Nanobody mutations at a helical site on Pseudomonas PupR

The site on PupR posed a problem of mixed chemistry. Its helices presented tryptophan, leucine and methionine side chains among arginines, acidic residues and a histidine, so a binder had to cover greasy surface without burying polar groups that lacked partners. Every structure and every stated effect on binding here came from prediction, and none from a laboratory measurement.

The target sequence, possibly a single domain of PupR: MVIRSAPSNEEREVVRRAAQWLALLESGGASEEDHAMLQHWRDSSASHERAWQKAQQLRQRFFRPACQSGYGYFGSS

The starting binder, a 122-residue nanobody: DVQLVESGGGSVQAGGSLRLSCAASGRTFIIPDFAWFRQAPGKEREFVVAITVSSGFASYADSVKGRFTISVDNAKDTVYLQMNSLKPEDTAVYYCAALAQSLSTGTLRKYWGLGTQVTVSS

The two are predicted to dock like this:
Amino acid sequence: MVIRSAPSNEEREVVRRAAQWLALLESGGASEEDHAMLQHWRDSSASHERAWQKAQQLRQRFFRPACQSGYGYFGSS
Amino acid sequence: DVQLVESGGGSVQAGGSLRLSCAASGRTFIIPDFAWFRQAPGKEREFVVAITVSSGFASYADSVKGRFTISVDNAKDTVYLQMNSLKPEDTAVYYCAALAQSLSTGTLRKYWGLGTQVTVSS
Repeated sequence: MVIRSAPSNEEREVVRRAAQWLALLESGGASEEDHAMLQHWRDSSASHERAWQKAQQLRQRFFRPACQSGYGYFGSS
Repeated sequence: DVQLVESGGGSVQAGGSLRLSCAASGRTFIIPDFAWFRQAPGKEREFVVAITVSSGFASYADSVKGRFTISVDNAKDTVYLQMNSLKPEDTAVYYCAALAQSLSTGTLRKYWGLGTQVTVSS
């Protein structure tokens, strides 16, 4: 059978959306409302949560959460 | 762009009910999620509820769970908020929000309505 699981376009869309969410949060314009909408998006589908976790794992490897403590940093407080 | 128009606000006594509507219009956008936020005088805007249009999945703030119900009418691009057992603490301007995806770029943008006043007197 040549049927793959969910179409790759669907999976690409979810990964793209997770990246868009991560970019929004990093823009410095993210609000409490944006965080609430993100949580809703994460809760609406298991595939969304998986994509979000993966995006965060990649972010953590390059931009450690301790930005005040001195790794390859964005100069924030 | 997307335009959101809220209606249904007003004044009610505690224990009463109101039903808010938010009608969305605009060119060639997909709106996967709608939400309601509210802002009381002197406070920050706070999350009330969100719904995913395709599935009907809804997320409620703890303060309104069991009293408020969100629904969507896909045929009319309209989202509703049924507000029961209203309390004075629910007094606020209620804003409809939509998370819209551009068909041309896929870019995700958030749009706000102008708000509708809800006043609950004791």

Residues were numbered sequentially along each chain, without an antibody numbering scheme. In the starting model, the binder's CDR3 loop lay against target Arg17, Gln20 and Trp21, and its CDR2 gathered around target His40. Binder framework residues Phe37, Arg45, Phe47 and Trp112 covered the stretch from target Glu33 to Met37. Each variant was made from, and compared with, the best design up to that point, called the parent.

Variant 1. Leu99→Met + Leu108→Val had a looser predicted grip on the target than the parent. Both CDR3 leucines had rested on target Trp21, and Leu108 had also reached target Arg17 and Gln20. The variant could not be placed reliably on the target, so its new contacts were unknown. Methionine is more flexible than leucine and valine is shorter, and either might have disturbed the packing around the tryptophan. The parent was retained.

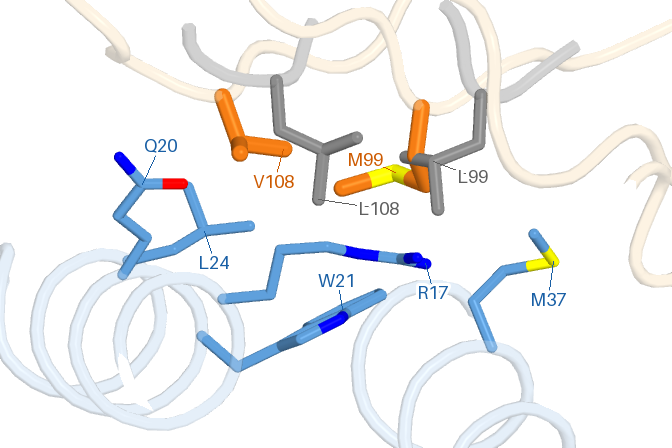
Leu99→Met + Leu108→Val near target Arg17, Gln20, Trp21, Leu24 and Met37, with old side chains in gray, new ones in orange and target residues in blue. In every panel, a dashed line is a polar contact in that particular model; the text goes by what most predictions agree on, which may be fewer bonds.

Variant 2. With Ala50→Glu + Ser59→Asn, the prediction was weaker binding. In the parent, both CDR2 residues had packed against target His40, and Ser59 had hydrogen-bonded to it. No dependable binding geometry emerged for the variant. A carboxylate in place of a methyl group may have crowded the histidine, or asparagine may have missed the bond that the serine hydroxyl made. Neither mutation was kept.

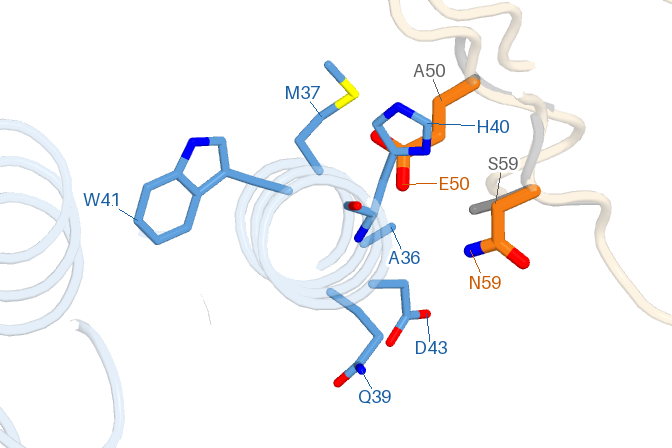
Ala50→Glu + Ser59→Asn laid onto the parent's pose, near target Ala36, Met37, His40, Trp41 and Asp43.

Variant 3. The complex bearing Phe57→Leu was predicted to be looser than the parent's. This CDR2 ring had lain across target His40, Asp43 and Ser44, whereas the leucine variant had no well-defined position. Leucine preserved the hydrophobic character, which suggested that the breadth or flatness of the ring mattered on this polar surface. Phe57 stayed.

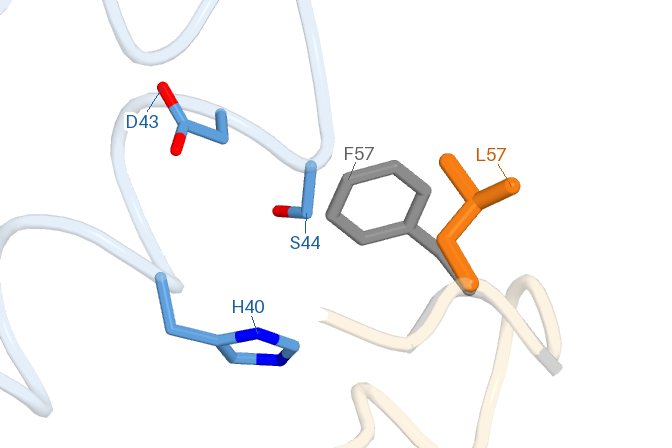
Phe57→Leu laid onto the parent's pose, beside target His40, Asp43 and Ser44.

Variant 4. Leu108→Val: modelled binding deteriorated relative to the parent. Valine alone was enough to leave the docking uncertain, so the first variant could not be read as evidence against Met99. Being a carbon shorter and branched next to the backbone, valine probably could not span target Arg17, Gln20 and Trp21 as leucine had. It was discarded.

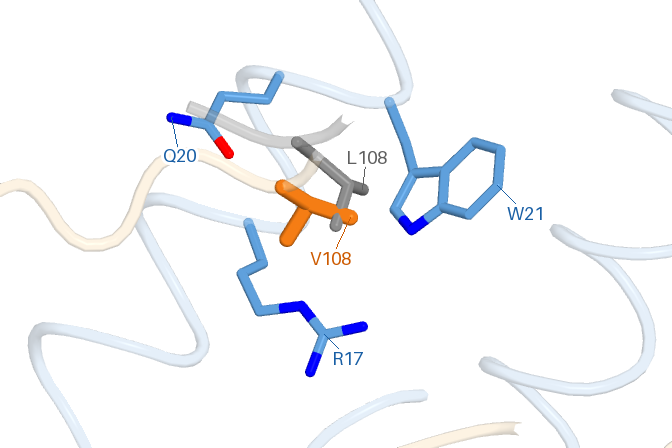
Leu108→Val beside target Arg17, Gln20 and Trp21.

Variant 5. Asp33→Ala loosened the predicted hold on the target. The binder's Asp33, in CDR1, had only grazed target Met37 and His40, yet the variant lacked a trustworthy bound arrangement. Such slight contacts did not explain the result, although a role in shaping the loop was possible. The aspartate was retained.

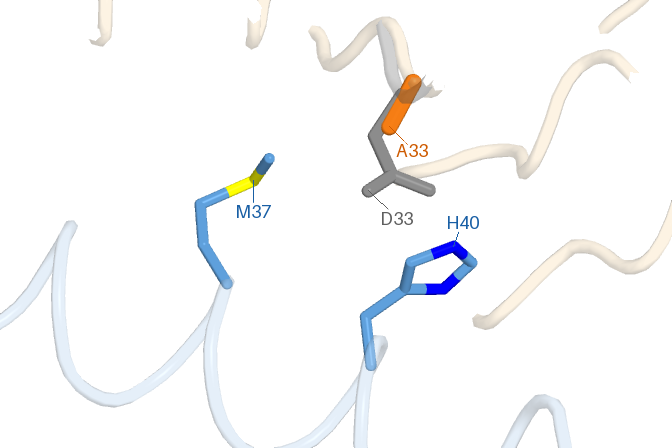
Asp33→Ala laid onto the parent's pose, near target Met37 and His40.

Variant 6. For Leu108→Met, the calculation pointed to poorer binding. Leucine's packing against target Arg17, Gln20 and Trp21 again gave way to an unresolved complex. Since both a shorter and a longer, unbranched hydrophobic residue had fared worse, the site appeared to favor leucine's particular shape. The parent was unchanged.

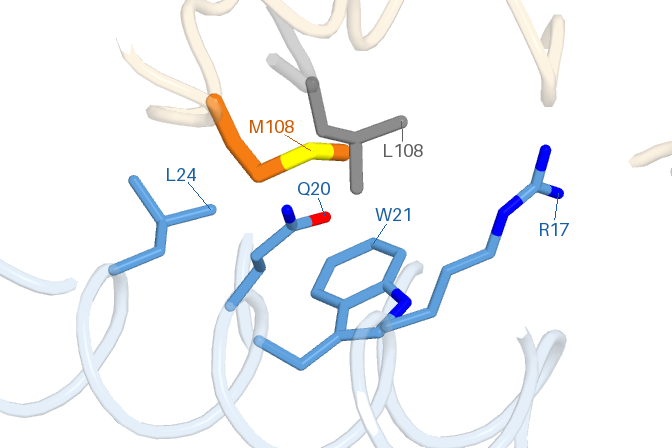
Leu108→Met near target Arg17, Gln20, Trp21 and Leu24.

Variant 7. The complex with Pro32→Arg + Ala50→Gly was expected to be less tight than with the parent. Pro32 in CDR1 had brushed target Arg17, and Ala50 had sat against target His40, but the variant's contacts could not be assigned. The new arginine may have been repelled by the target's, while glycine removed a packing methyl group. Both mutations could also have loosened the backbone, and both were dropped.

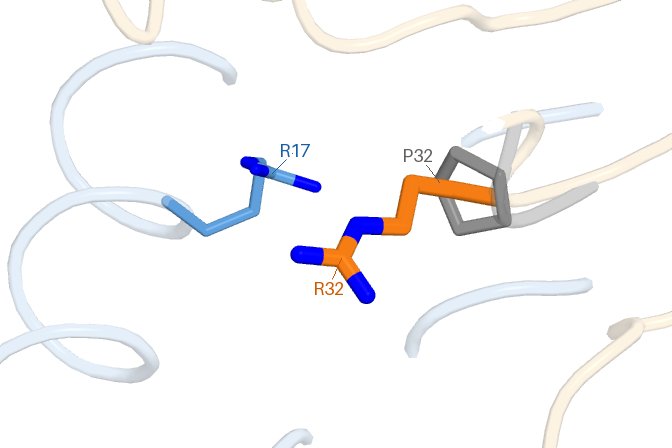
The Pro32→Arg mutation laid onto the parent's pose, near target Arg17.

Variant 8. Ala50→Tyr + Ser59→Ala: computed binding fell below the parent's. Both original residues had touched target His40, and the variant had no credible placement. Tyrosine added considerable bulk, while alanine gave up the hydroxyl available for bonding to the histidine. Position 50 had now been tried as charged, minimal and aromatic, but always with a second mutation, so a preference for alanine remained tentative. The parent stood.

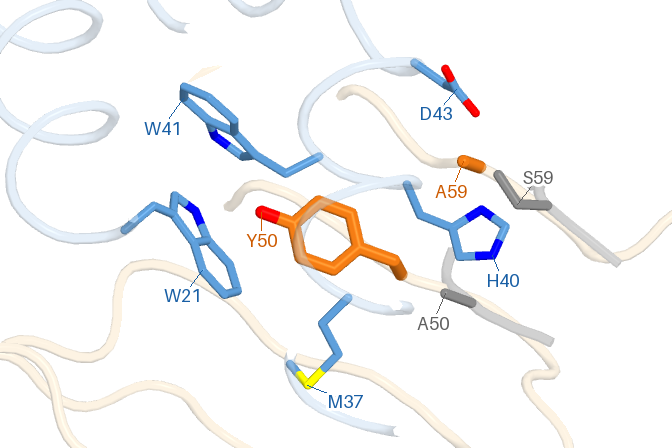
Ala50→Tyr + Ser59→Ala near target Trp21, Met37, His40, Trp41 and Asp43.

Variant 9. The modelled grip of Asp33→Ala + Ile51→Leu was looser than the parent's. Binder Asp33 had made only marginal contact with target Met37 and His40, as had Ile51 of CDR2 with His40, and the variant's orientation was uncertain. Because Asp33→Ala had been unfavorable alone, the result showed only that leucine did not rescue it. Neither was carried forward.

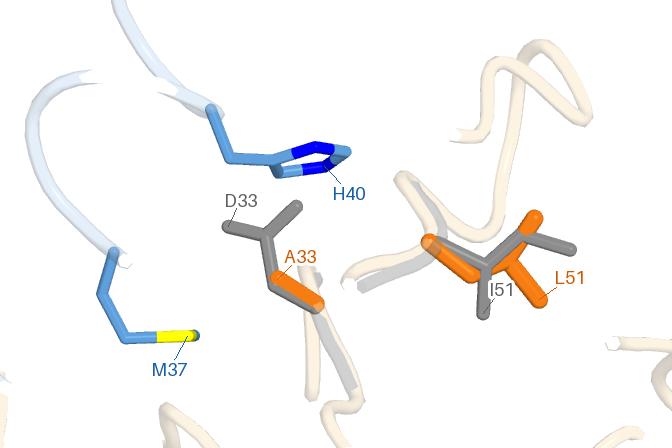
Asp33→Ala + Ile51→Leu laid onto the parent's pose, near target Met37 and His40.

Variant 10. For Leu99→Pro + Gly106→Ser, the prediction was much stronger binding. Where Leu99 had packed against target Trp21, Pro99 met target Met37. Ser106 kept the backbone hydrogen bond that glycine had made to target Gln20, and binder Gln101 gained a hydrogen bond to that same residue. Proline and serine both allow fewer backbone conformations than the residues they replaced, so CDR3 may have been held closer to its bound shape. The two contributions could not be separated, and this variant became the parent.

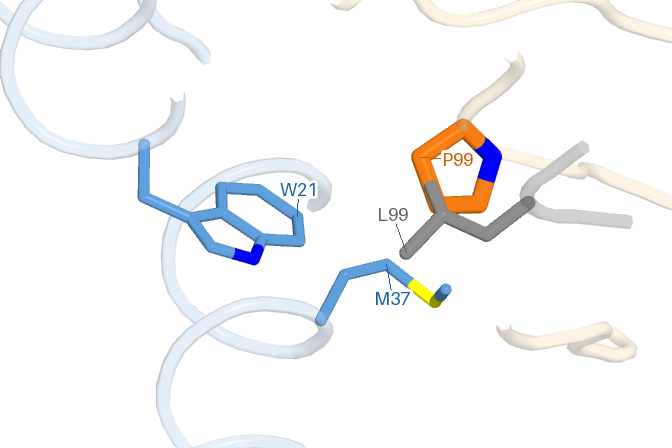
The Leu99→Pro mutation beside target Trp21 and Met37.

Variant 11. The complex bearing Gln101→Glu was predicted to be tighter than the parent's. The glutamate preserved this CDR3 position's hydrogen bond to target Gln20 and added salt bridges to target Arg16 and Arg17, although binder Pro99 lost its contact with target Met37. A side chain of nearly the same shape now brought negative charge to two arginines, a plausible source of the gain. Glu101 was carried forward.

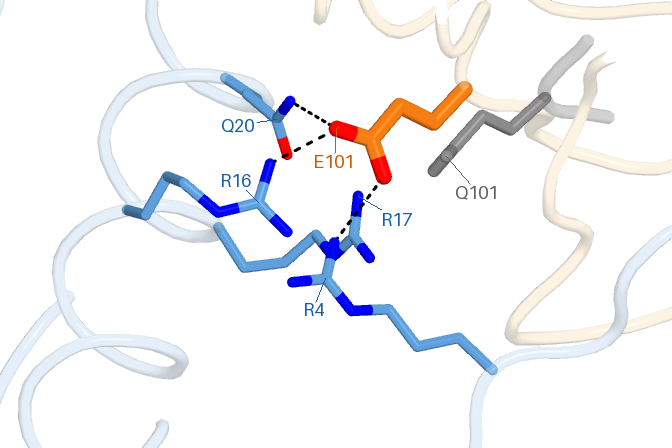
Gln101→Glu with target Arg4, Arg16, Arg17 and Gln20.

Variant 12. Lys110→Leu: predicted binding improved over the parent. The CDR3 lysine had made a salt bridge to target Asp34 and a hydrogen bond to target Ser31, while packing against Asp34 and Met37. Leucine gave up both polar bonds and lay against target Glu33, Asp34 and Met37. Binder Ala50 and Pro99 also came into contact with Met37. Meanwhile, binder Glu101 lost its links to target Arg17 and Gln20, and binder Asp33 eased away from target His40. Closer hydrophobic enclosure of the methionine, with no lysine charge to desolvate, apparently outweighed these losses. This variant became the parent.

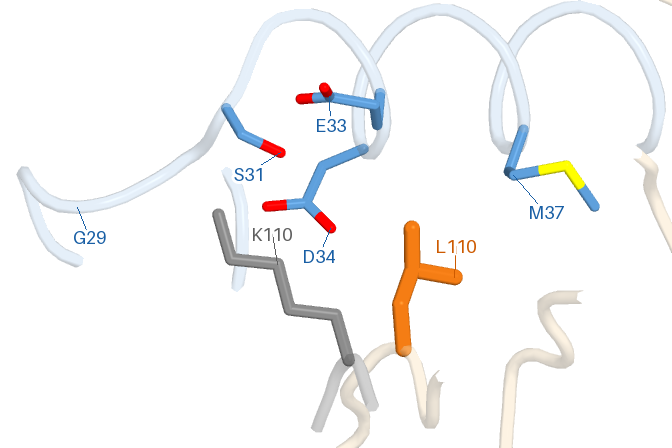
Lys110→Leu near target Ser31, Glu33, Asp34 and Met37.

Variant 13. Phe34→Tyr + Ser106→Gly left the predicted grip about as tight as before. Binder Phe34 in CDR1 had skimmed target Met37, and tyrosine made no persistent target contact. Position 106 by now only grazed target Gln20, whether as serine or glycine, and binder Asp33 regained its packing against target His40. That serine could be removed hinted that Pro99 had supplied most of the gain in variant 10, although the accompanying mutation and different background prevented a clean test. The parent was kept.

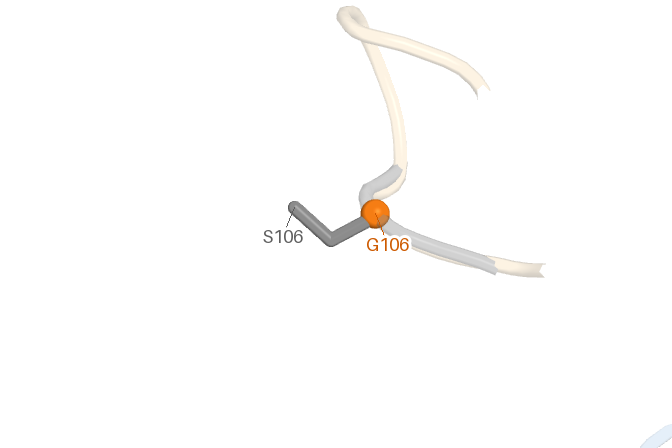
The Ser106→Gly mutation, with no target residue close enough to be drawn.

Variant 14. With Ile51→Val + Ser59→Ala, the model indicated far weaker binding. Ile51 had been at the fringe of target His40, while Ser59 had both packed against it and hydrogen-bonded to it. The variant could not be docked with confidence. Every replacement of Ser59 had now accompanied a decline, consistent with a useful hydrogen bond, but none had been made alone, and shortening Ile51 could have altered the support beneath CDR2. Both were discarded.

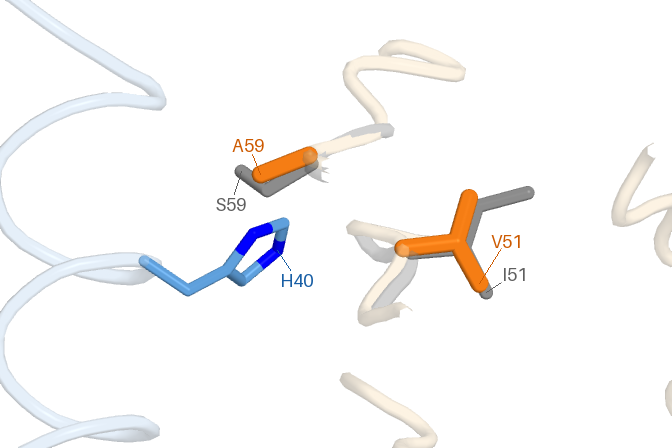
Ile51→Val + Ser59→Ala laid onto the parent's pose, beside target His40.

Variant 15. The complex with Ala58→Thr + Glu101→Ser was expected to be about as tight as the parent's. Position 58 in CDR2 remained at the edge of target His40. Ser101 traded glutamate's salt bridge to target Arg16 for a hydrogen bond to target Gln20. Binder Asp33 picked up packing against His40, while binder Thr52 lost its backbone hydrogen bond to it. These exchanges may have offset one another, and a charge at position 101 did not appear essential in this background. The parent stayed.

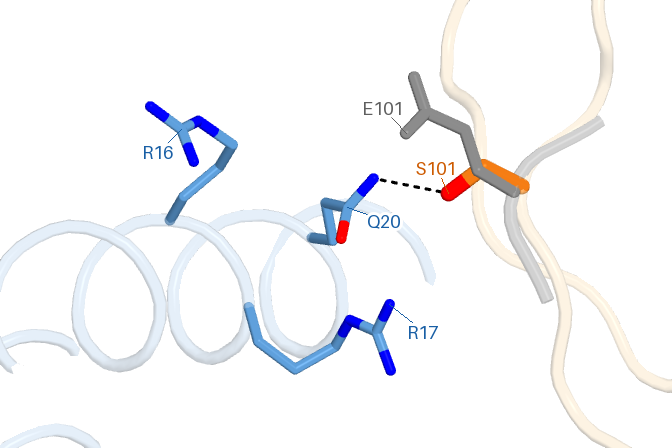
The Glu101→Ser mutation with target Arg16, Arg17 and Gln20.

Variant 16. Ala35→Val: computed binding deteriorated sharply. This CDR1 position packed against target Met37 both before and after, but binder Ala50 lost its own contact with the methionine, and binder Arg45 gained packing against target Glu33. Valine's two extra methyl groups probably overfilled a close-fitting space and pushed Met37 away from its other partner. Ala35 was retained.

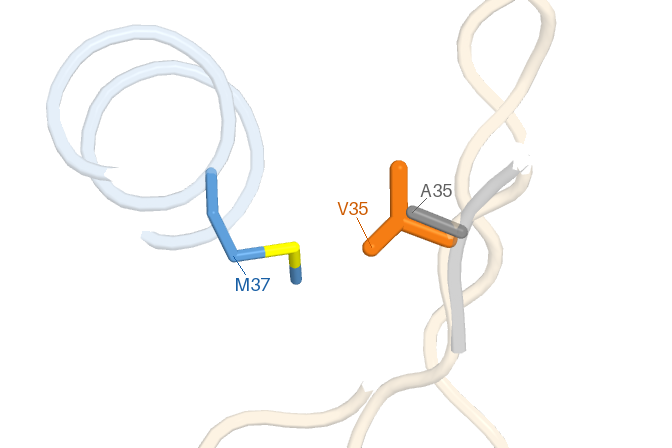
Ala35→Val beside target Met37.

The best design overall was variant 12, carrying Leu99→Pro + Gln101→Glu + Gly106→Ser + Lys110→Leu, all in CDR3. It was predicted to bind far better than the starting nanobody, and its interface was modelled with confidence.

Its sequence: DVQLVESGGGSVQAGGSLRLSCAASGRTFIIPDFAWFRQAPGKEREFVVAITVSSGFASYADSVKGRFTISVDNAKDTVYLQMNSLKPEDTAVYYCAAPAESLSTSTLRLYWGLGTQVTVSS

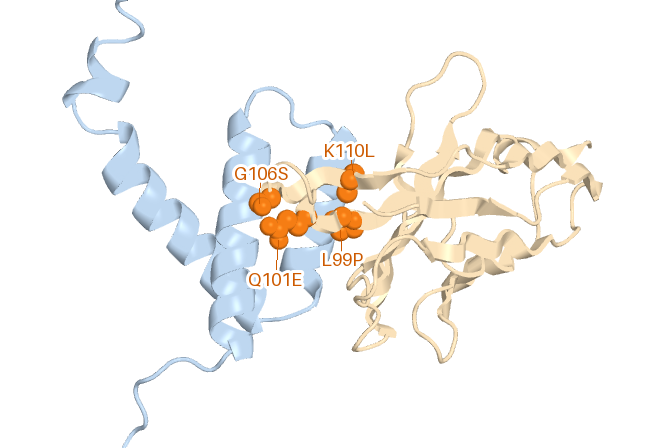
The whole final complex, with the target in pale blue, the binder in pale orange and the side chains that differ from the start as orange spheres.

The predictions favored a snug, nonpolar enclosure for target Met37, formed by binder Ala35, Phe37, Ala50, Pro99 and Leu110. Position 35 needed to stay small, and leucine at 110 was preferred even to a salt-bridging lysine. Around target Trp21, the best model had proline at binder position 99 and leucine at 108, the latter also covering target Arg17 and Gln20. Near target Arg16, glutamate at binder position 101 was favored over glutamine, although serine was tolerated in a paired mutation.

At target His40, the favored arrangement was an aromatic ring at binder position 57, with hydrogen bonds from Thr52 and Ser59 and a small residue at 50, though only Phe57 was tested alone. The binder's framework contacts went untested: Arg45 and Trp112 met target Glu33, and Phe47 met target Ala36. The changes to avoid, according to the predictions, were extra bulk at binder position 35, valine or methionine at 108, leucine at 57 and alanine at 33, with paired changes in CDR2 around target His40 also calling for caution.